# Fitting a helical minibinder to asparagine synthase

This site on asparagine synthase from Agromyces atrinae posed a problem of mixed chemistry. Its helices and loops offered aromatic and aliphatic side chains alongside many arginines and carboxylates, so a binder had to cover nonpolar surface while accommodating both signs of charge. Every structure and binding outcome described here was predicted by computation rather than measured.

Target sequence: MAWFRRRAASRPPRIPAFLRALKQPEIDPLESAAEGVMLAEYAGVMRLKNRIIVATLGAGGDFSPDAHREDAREVLRALADESRRASDRLVAEREAAMMLHGRGTHQHDYRSGDATNLELREEIGRLVASRLEEKCSDDEALDELIERARAAAWADVAVEIESTLDREVAASRRDPDYEAERDERMRQVRMVDLLWLQVDRQRT

Starting binder, a three-helix design of 70 residues: SEEERREELKLVLRALKAAYRSDNFKAAAELIIYIYQPDKSEEGREAYRKLIEGMKEGNPEEVIDELLAS

All replacements were made in the binder, each time on the best design so far.

## 1. E8R and F25L

In terms of predicted binding, E8R with F25L was a large step backward from the starting design. Binder Glu8 had formed a salt bridge with target Arg190, while binder Phe25 had nestled among the target's Ile52, Thr56, Ala153, Trp154 and Val157. The mutant could not be placed reliably on the target. Charge repulsion and loss of the aromatic ring were both plausible causes.

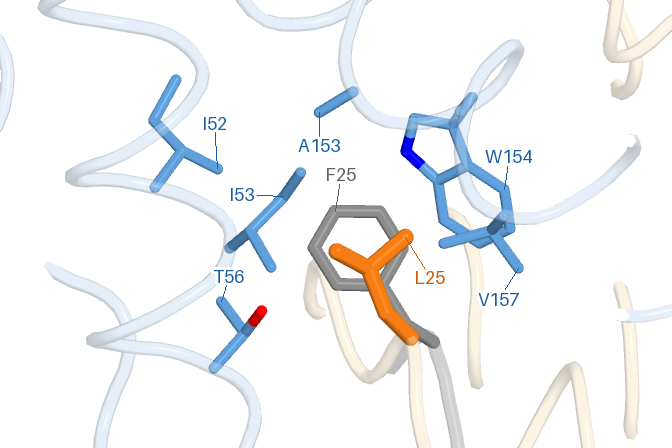
F25L near target Ile52, Thr56, Trp154 and Val157, with the old side chain gray, the new one orange and target residues blue. Only one of the repeated predictions is pictured each time, with dashes for its possible hydrogen bonds; a bond that most other predictions lack is treated as absent in the text.

## 2. R14F

When R14F was applied, predicted binding stayed about flat. Arg14, in the first helix, had only grazed target Leu197, and phenylalanine found no lasting partner. Binder Glu8 also lost touch with target Arg190, apparently at little cost. The starting design was retained.

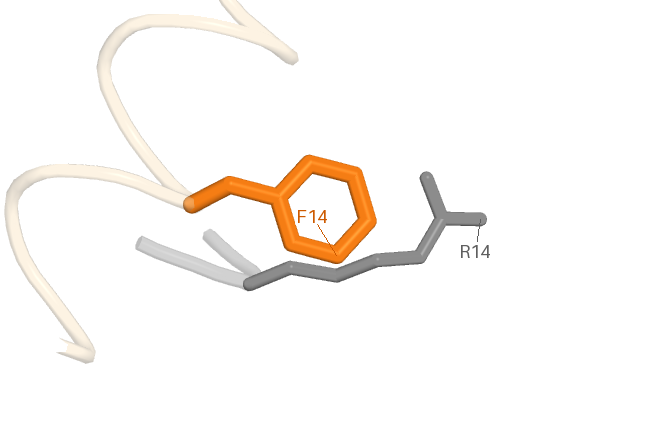
R14F, with no target residue near enough to be drawn.

## 3. Y20L, A27K, Q37R and M55L

Taken together, Y20L, A27K, Q37R and M55L were a predicted improvement. Binder Lys27 gained a salt bridge to target Asp193, and binder Arg37, another previously idle position, brushed target Glu168 and Tyr178. Binder Leu20 kept the tyrosine's contact with target Trp154 but gave up target Arg150. In the third helix, Leu55 still met target Trp154 and Ala158, though without methionine's reach to Val157 and Ile161. The new charge pair may have helped, but no replacement was tested alone. All four were carried forward.

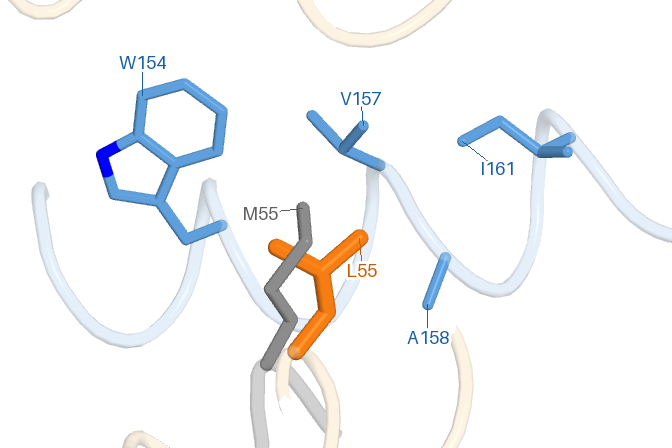
M55L beside target Trp154, Val157, Ala158 and Ile161.

## 4. E8W

Under E8W, the modelled interface became much weaker. In the best design so far, binder Glu8 paired with target Arg182 and lay against Met186. Tryptophan touched target Met186 and Arg190 but could form no salt bridge, and binder Phe25 lost target Leu57 and Phe63. This arginine-rich patch seemed to prefer a carboxylate to a bulky ring, and Glu8 stayed.

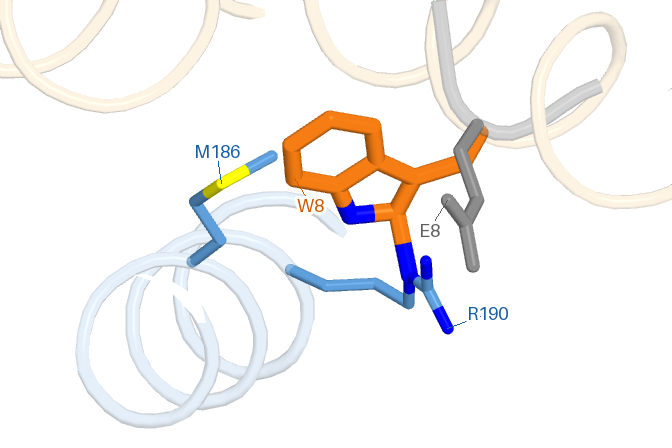
E8W near target Met186 and Arg190, with the old binder laid onto the new pose.

## 5. R5V, A28G, Y34Q and I52V

With R5V, A28G, Y34Q and I52V, the binder's predicted hold was essentially unchanged. Binder position 5 was unengaged with either residue, and Gly28 only skimmed target Trp154, which alanine had rested against. Binder Gln34 abandoned the tyrosine's contacts with target Arg185 and Met186, while binder Val52 kept target Glu162 but lost Ala158 and Ile161. The binder shifted, and the contacts did not explain why these losses cost so little. The mutant was set aside.

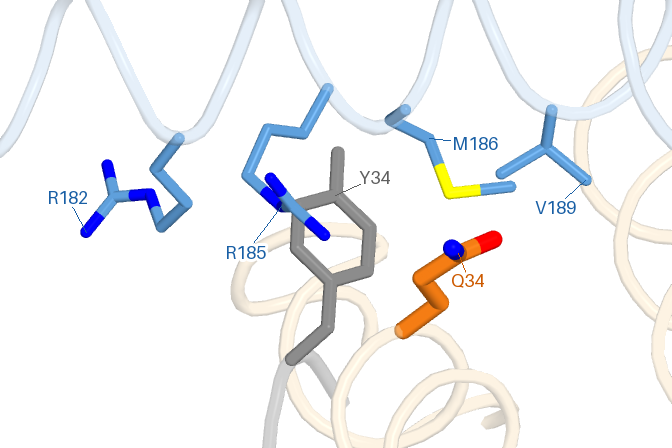
Y34Q beside target Arg182, Arg185, Met186 and Val189.

## 6. R5W, E8W, L20M and Y34F

Once R5W, E8W, L20M and Y34F were in the sequence, predicted affinity was far lower, and no dependable binding arrangement emerged. Binder Leu20 had touched target Trp154, binder Tyr34 had touched target Arg185 and Met186, and binder Arg5 had been free. E8W, already damaging alone, again removed the carboxylate that paired with target Arg182. It was the likeliest cause, leaving the other three unjudged, and none was kept.

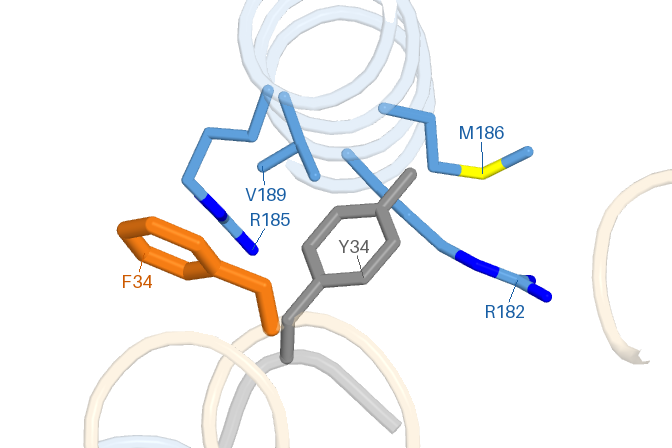
Y34F near target Arg182, Arg185, Met186 and Val189.

## 7. D39N and Y48M

For predicted binding, D39N with Y48M was a step backward from the best design so far. Binder Asn39, in a loop, gained a hydrogen bond to target Ser172 where aspartate had no partner. Binder Met48 retained the tyrosine's contact with target Leu165 but lost Ile161, and binder Phe25 slipped from target Leu57 and Phe63. The nonpolar losses may have outweighed the new bond. Both replacements were dropped.

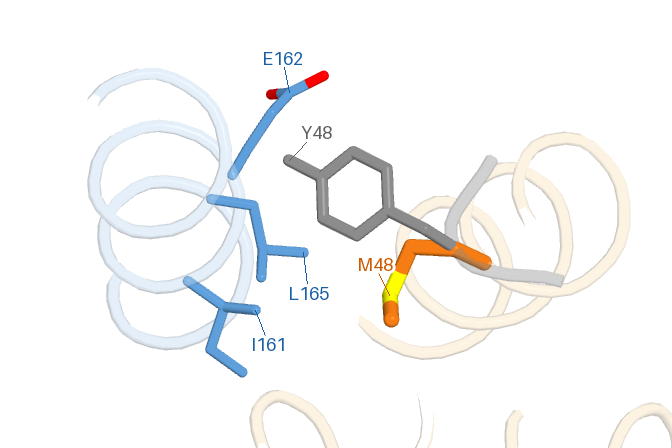
Y48M beside target Ile161, Glu162 and Leu165.

## 8. D23S and Y48H

When D23S and Y48H were applied, predicted binding went up. Binder Asp23, in the first loop, had formed a salt bridge with target Arg150 and a hydrogen bond with Trp154. Serine hydrogen-bonded to Arg150 instead and stayed against target Phe63. Next door, binder Ser22 gained hydrogen bonds to target Asp62 and the backbone of Phe63, suggesting that a small, neutral residue let the two loops meet. Binder His48 kept target Leu165 and, like methionine, lost Ile161. The pair was carried forward with the credit undivided.

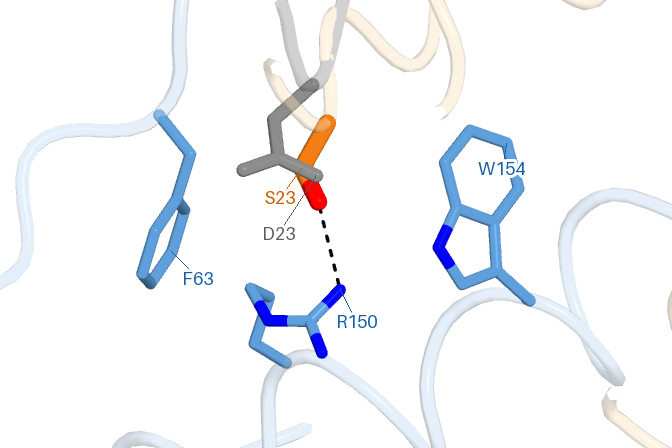
D23S among target Phe63, Arg150 and Trp154.

## 9. E30L and R37D

In sum, E30L with R37D was predicted to be a neutral change. Binder position 30 had no regular partner before or after. Binder Arg37 had lain against the like-charged target Arg182, and aspartate ended up near target Glu179, perhaps exchanging one repulsion for another. Neither replacement was adopted.

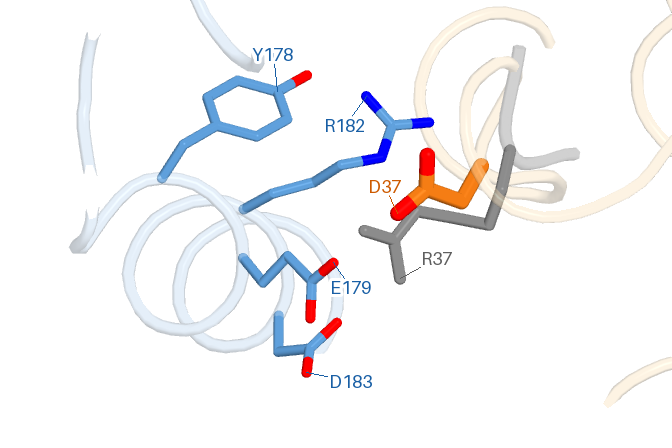
R37D near target Tyr178, Glu179, Arg182 and Asp183.

## 10. L11I and A29W

Under L11I and A29W, the computed interface became far weaker. Neither residue at binder position 11 engaged the target consistently. Binder Trp29 met target Ile161, just as alanine had, while binder Leu31 lost target Val189. The large indole may have crowded closely apposed helices, although the contacts did not establish this. The mutant was discarded.

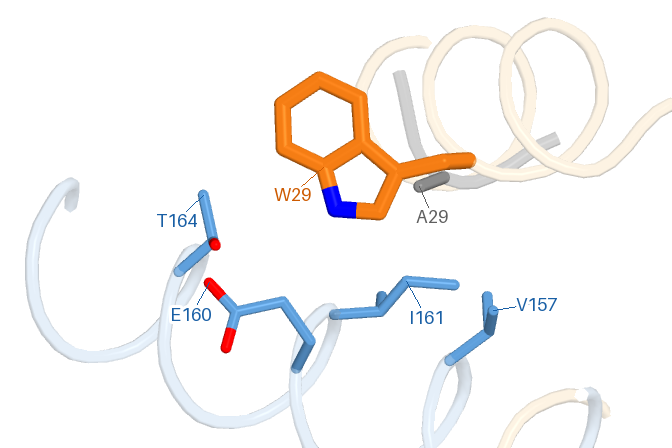
A29W beside target Val157, Glu160, Ile161 and Thr164.

## 11. P38G

With P38G, the binder's predicted hold tightened. Pro38, at the end of the second helix, had rested on target Val169, whereas glycine made a backbone hydrogen bond to target Arg174. The binder shifted, bringing its Arg5 into a salt bridge with target Glu179, though also near Arg174 and Arg182. Binder Leu31 lost target Val189, and binder Ile33 lost target Thr164. Glycine's backbone freedom probably allowed a fit that proline's ring had prevented, and it was carried forward.

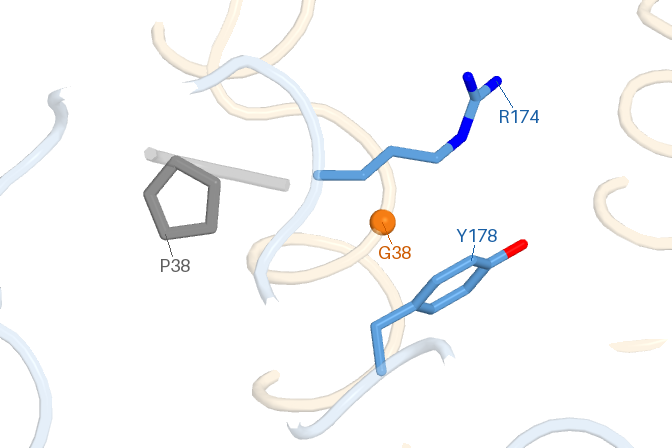
P38G near target Arg174 and Tyr178, with the old binder laid onto the new pose.

## 12. R5K, S23D, R37E and H48Y

Once R5K, S23D, R37E and H48Y were introduced, predicted affinity was lower. Binder Asp23 and Tyr48 recovered their earlier contacts, but binder Lys5 failed to keep the salt bridge to target Glu179. Binder Arg37 had by now paired with target Glu168 and bonded to the backbone of Asp175; glutamate faced Glu168 with like charge, though it paired with target Arg185. The binder moved, and its Glu8 lost target Arg182 and Arg190. Disrupted charge pairing plausibly contributed, and nothing was kept.

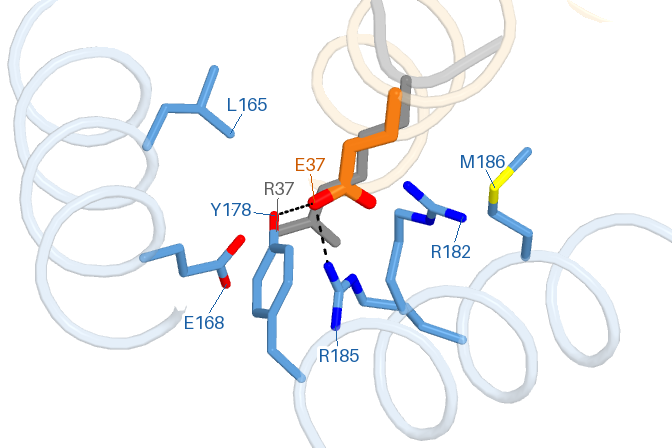
R37E near target Glu168, Tyr178, Arg182 and Arg185, with the old binder laid onto the new pose.

## 13. A15H, L31D, Y36W and R37N

In terms of predicted binding, A15H, L31D, Y36W and R37N together lost ground to the best design so far. Binder His15 added target Val192 to the existing Val189 contact, binder Asp31 turned packing against target Arg185 into a salt bridge, and binder Trp36 stayed on target Leu165. Binder Asn37 preserved the backbone bond to target Asp175 but forfeited the Glu168 salt bridge, while binder Val12 lost target Met186 and Val189. These losses may have outweighed the gains, and the set was dropped.

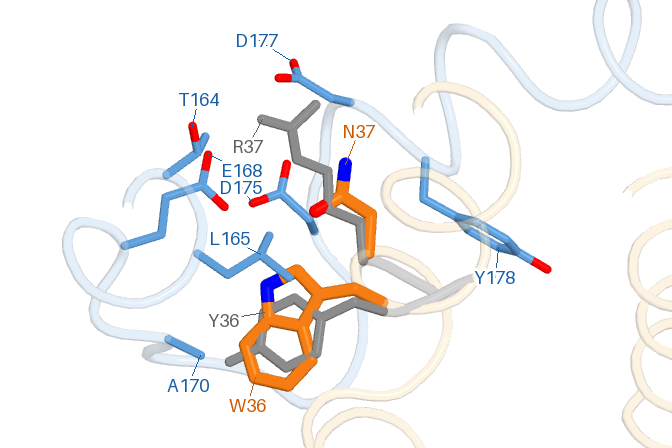
R37N and Y36W near target Leu165, Glu168, Asp175 and Tyr178.

## 14. E30W

When E30W was applied, predicted binding went down. Binder Glu30 now formed a salt bridge with target Arg185; tryptophan lay against target Asp193 instead. The binder shifted, and its Arg5 lost target Glu179. Leucine had been tolerated here, alongside R37D, when the position was idle, so the cost probably reflected the newly acquired charge pair or the indole's bulk. Glu30 stayed.

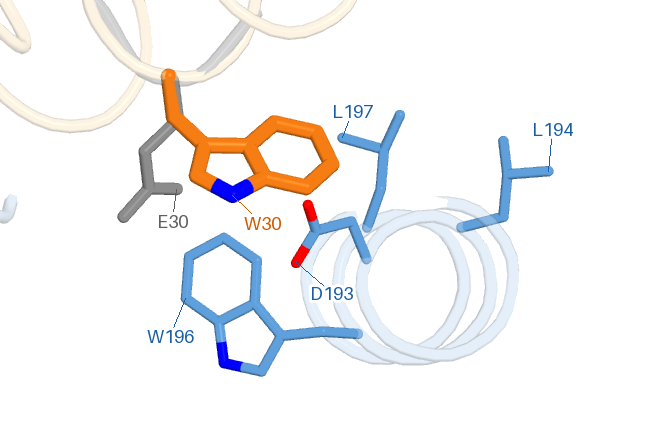
E30W near target Asp193, Leu194, Trp196 and Leu197, with the old binder laid onto the new pose.

## 15. R5D, R14K, G38A and L55V

Overall, R5D, R14K, G38A and L55V were a large predicted setback. Binder Asp5 and Lys14 lost the arginines' salt bridges to target Glu179 and Asp193, respectively. Binder Ala38 gave up the backbone bond to target Arg174 and merely grazed Met186, while binder Val55 kept target Trp154 and Ala158. The binder moved, and its Glu8 lost target Arg182. The polar network had apparently unravelled, though no single replacement could be blamed, and none was kept.

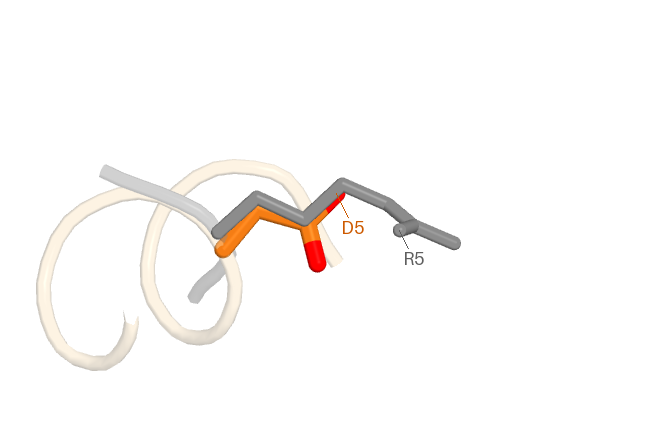
R5D, with the old binder laid onto the new pose and no target residue near enough to be drawn.

## What the site asked of a binder

The best design overall was mutant 11, carrying Y20L, D23S, A27K, Q37R, P38G, Y48H and M55L. Its interface was confidently modelled, and it was predicted to bind far better than the starting design.

Final sequence: SEEERREELKLVLRALKAALRSSNFKKAAELIIYIYRGDKSEEGREAHRKLIEGLKEGNPEEVIDELLAS

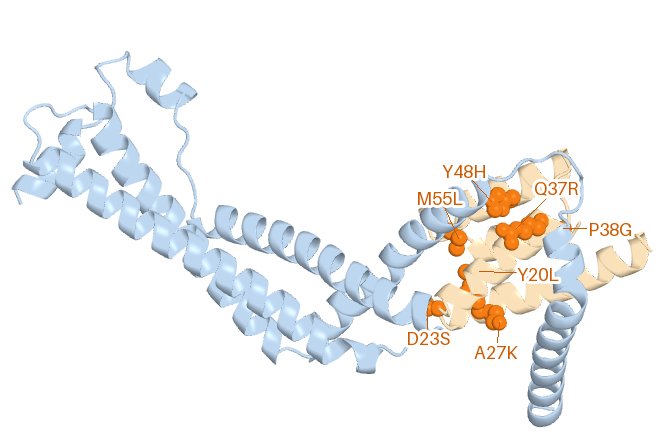
The final complex, with the target pale blue, the binder pale orange and side chains that differ from the start as orange spheres.

The predictions favored a nonpolar face on the binder, with Leu20, Phe25, Ala28, Ala29, Ile32, Ile33, Tyr36, Ile52 and Leu55 covering the target helix from Trp154 to Leu165. Beside it, the binder's small, polar Ser22 and Ser23 met target Asp62, Phe63 and Arg150.

They also favored matched charges: binder Glu8 and Glu30 facing target Arg182, Arg190 and Arg185, and binder Arg5, Arg14 and Arg37 facing target Glu179, Asp193 and Glu168. Those three binder arginines had seemed dispensable until flexible Gly38 allowed a new pose, and their later losses came only in combined mutants.

The clearest things to avoid were tryptophan in place of binder Glu8 or Glu30 and proline at position 38. Less certainly, the predictions argued against bulk at binder position 29 and against removing established salt bridges around the nonpolar face.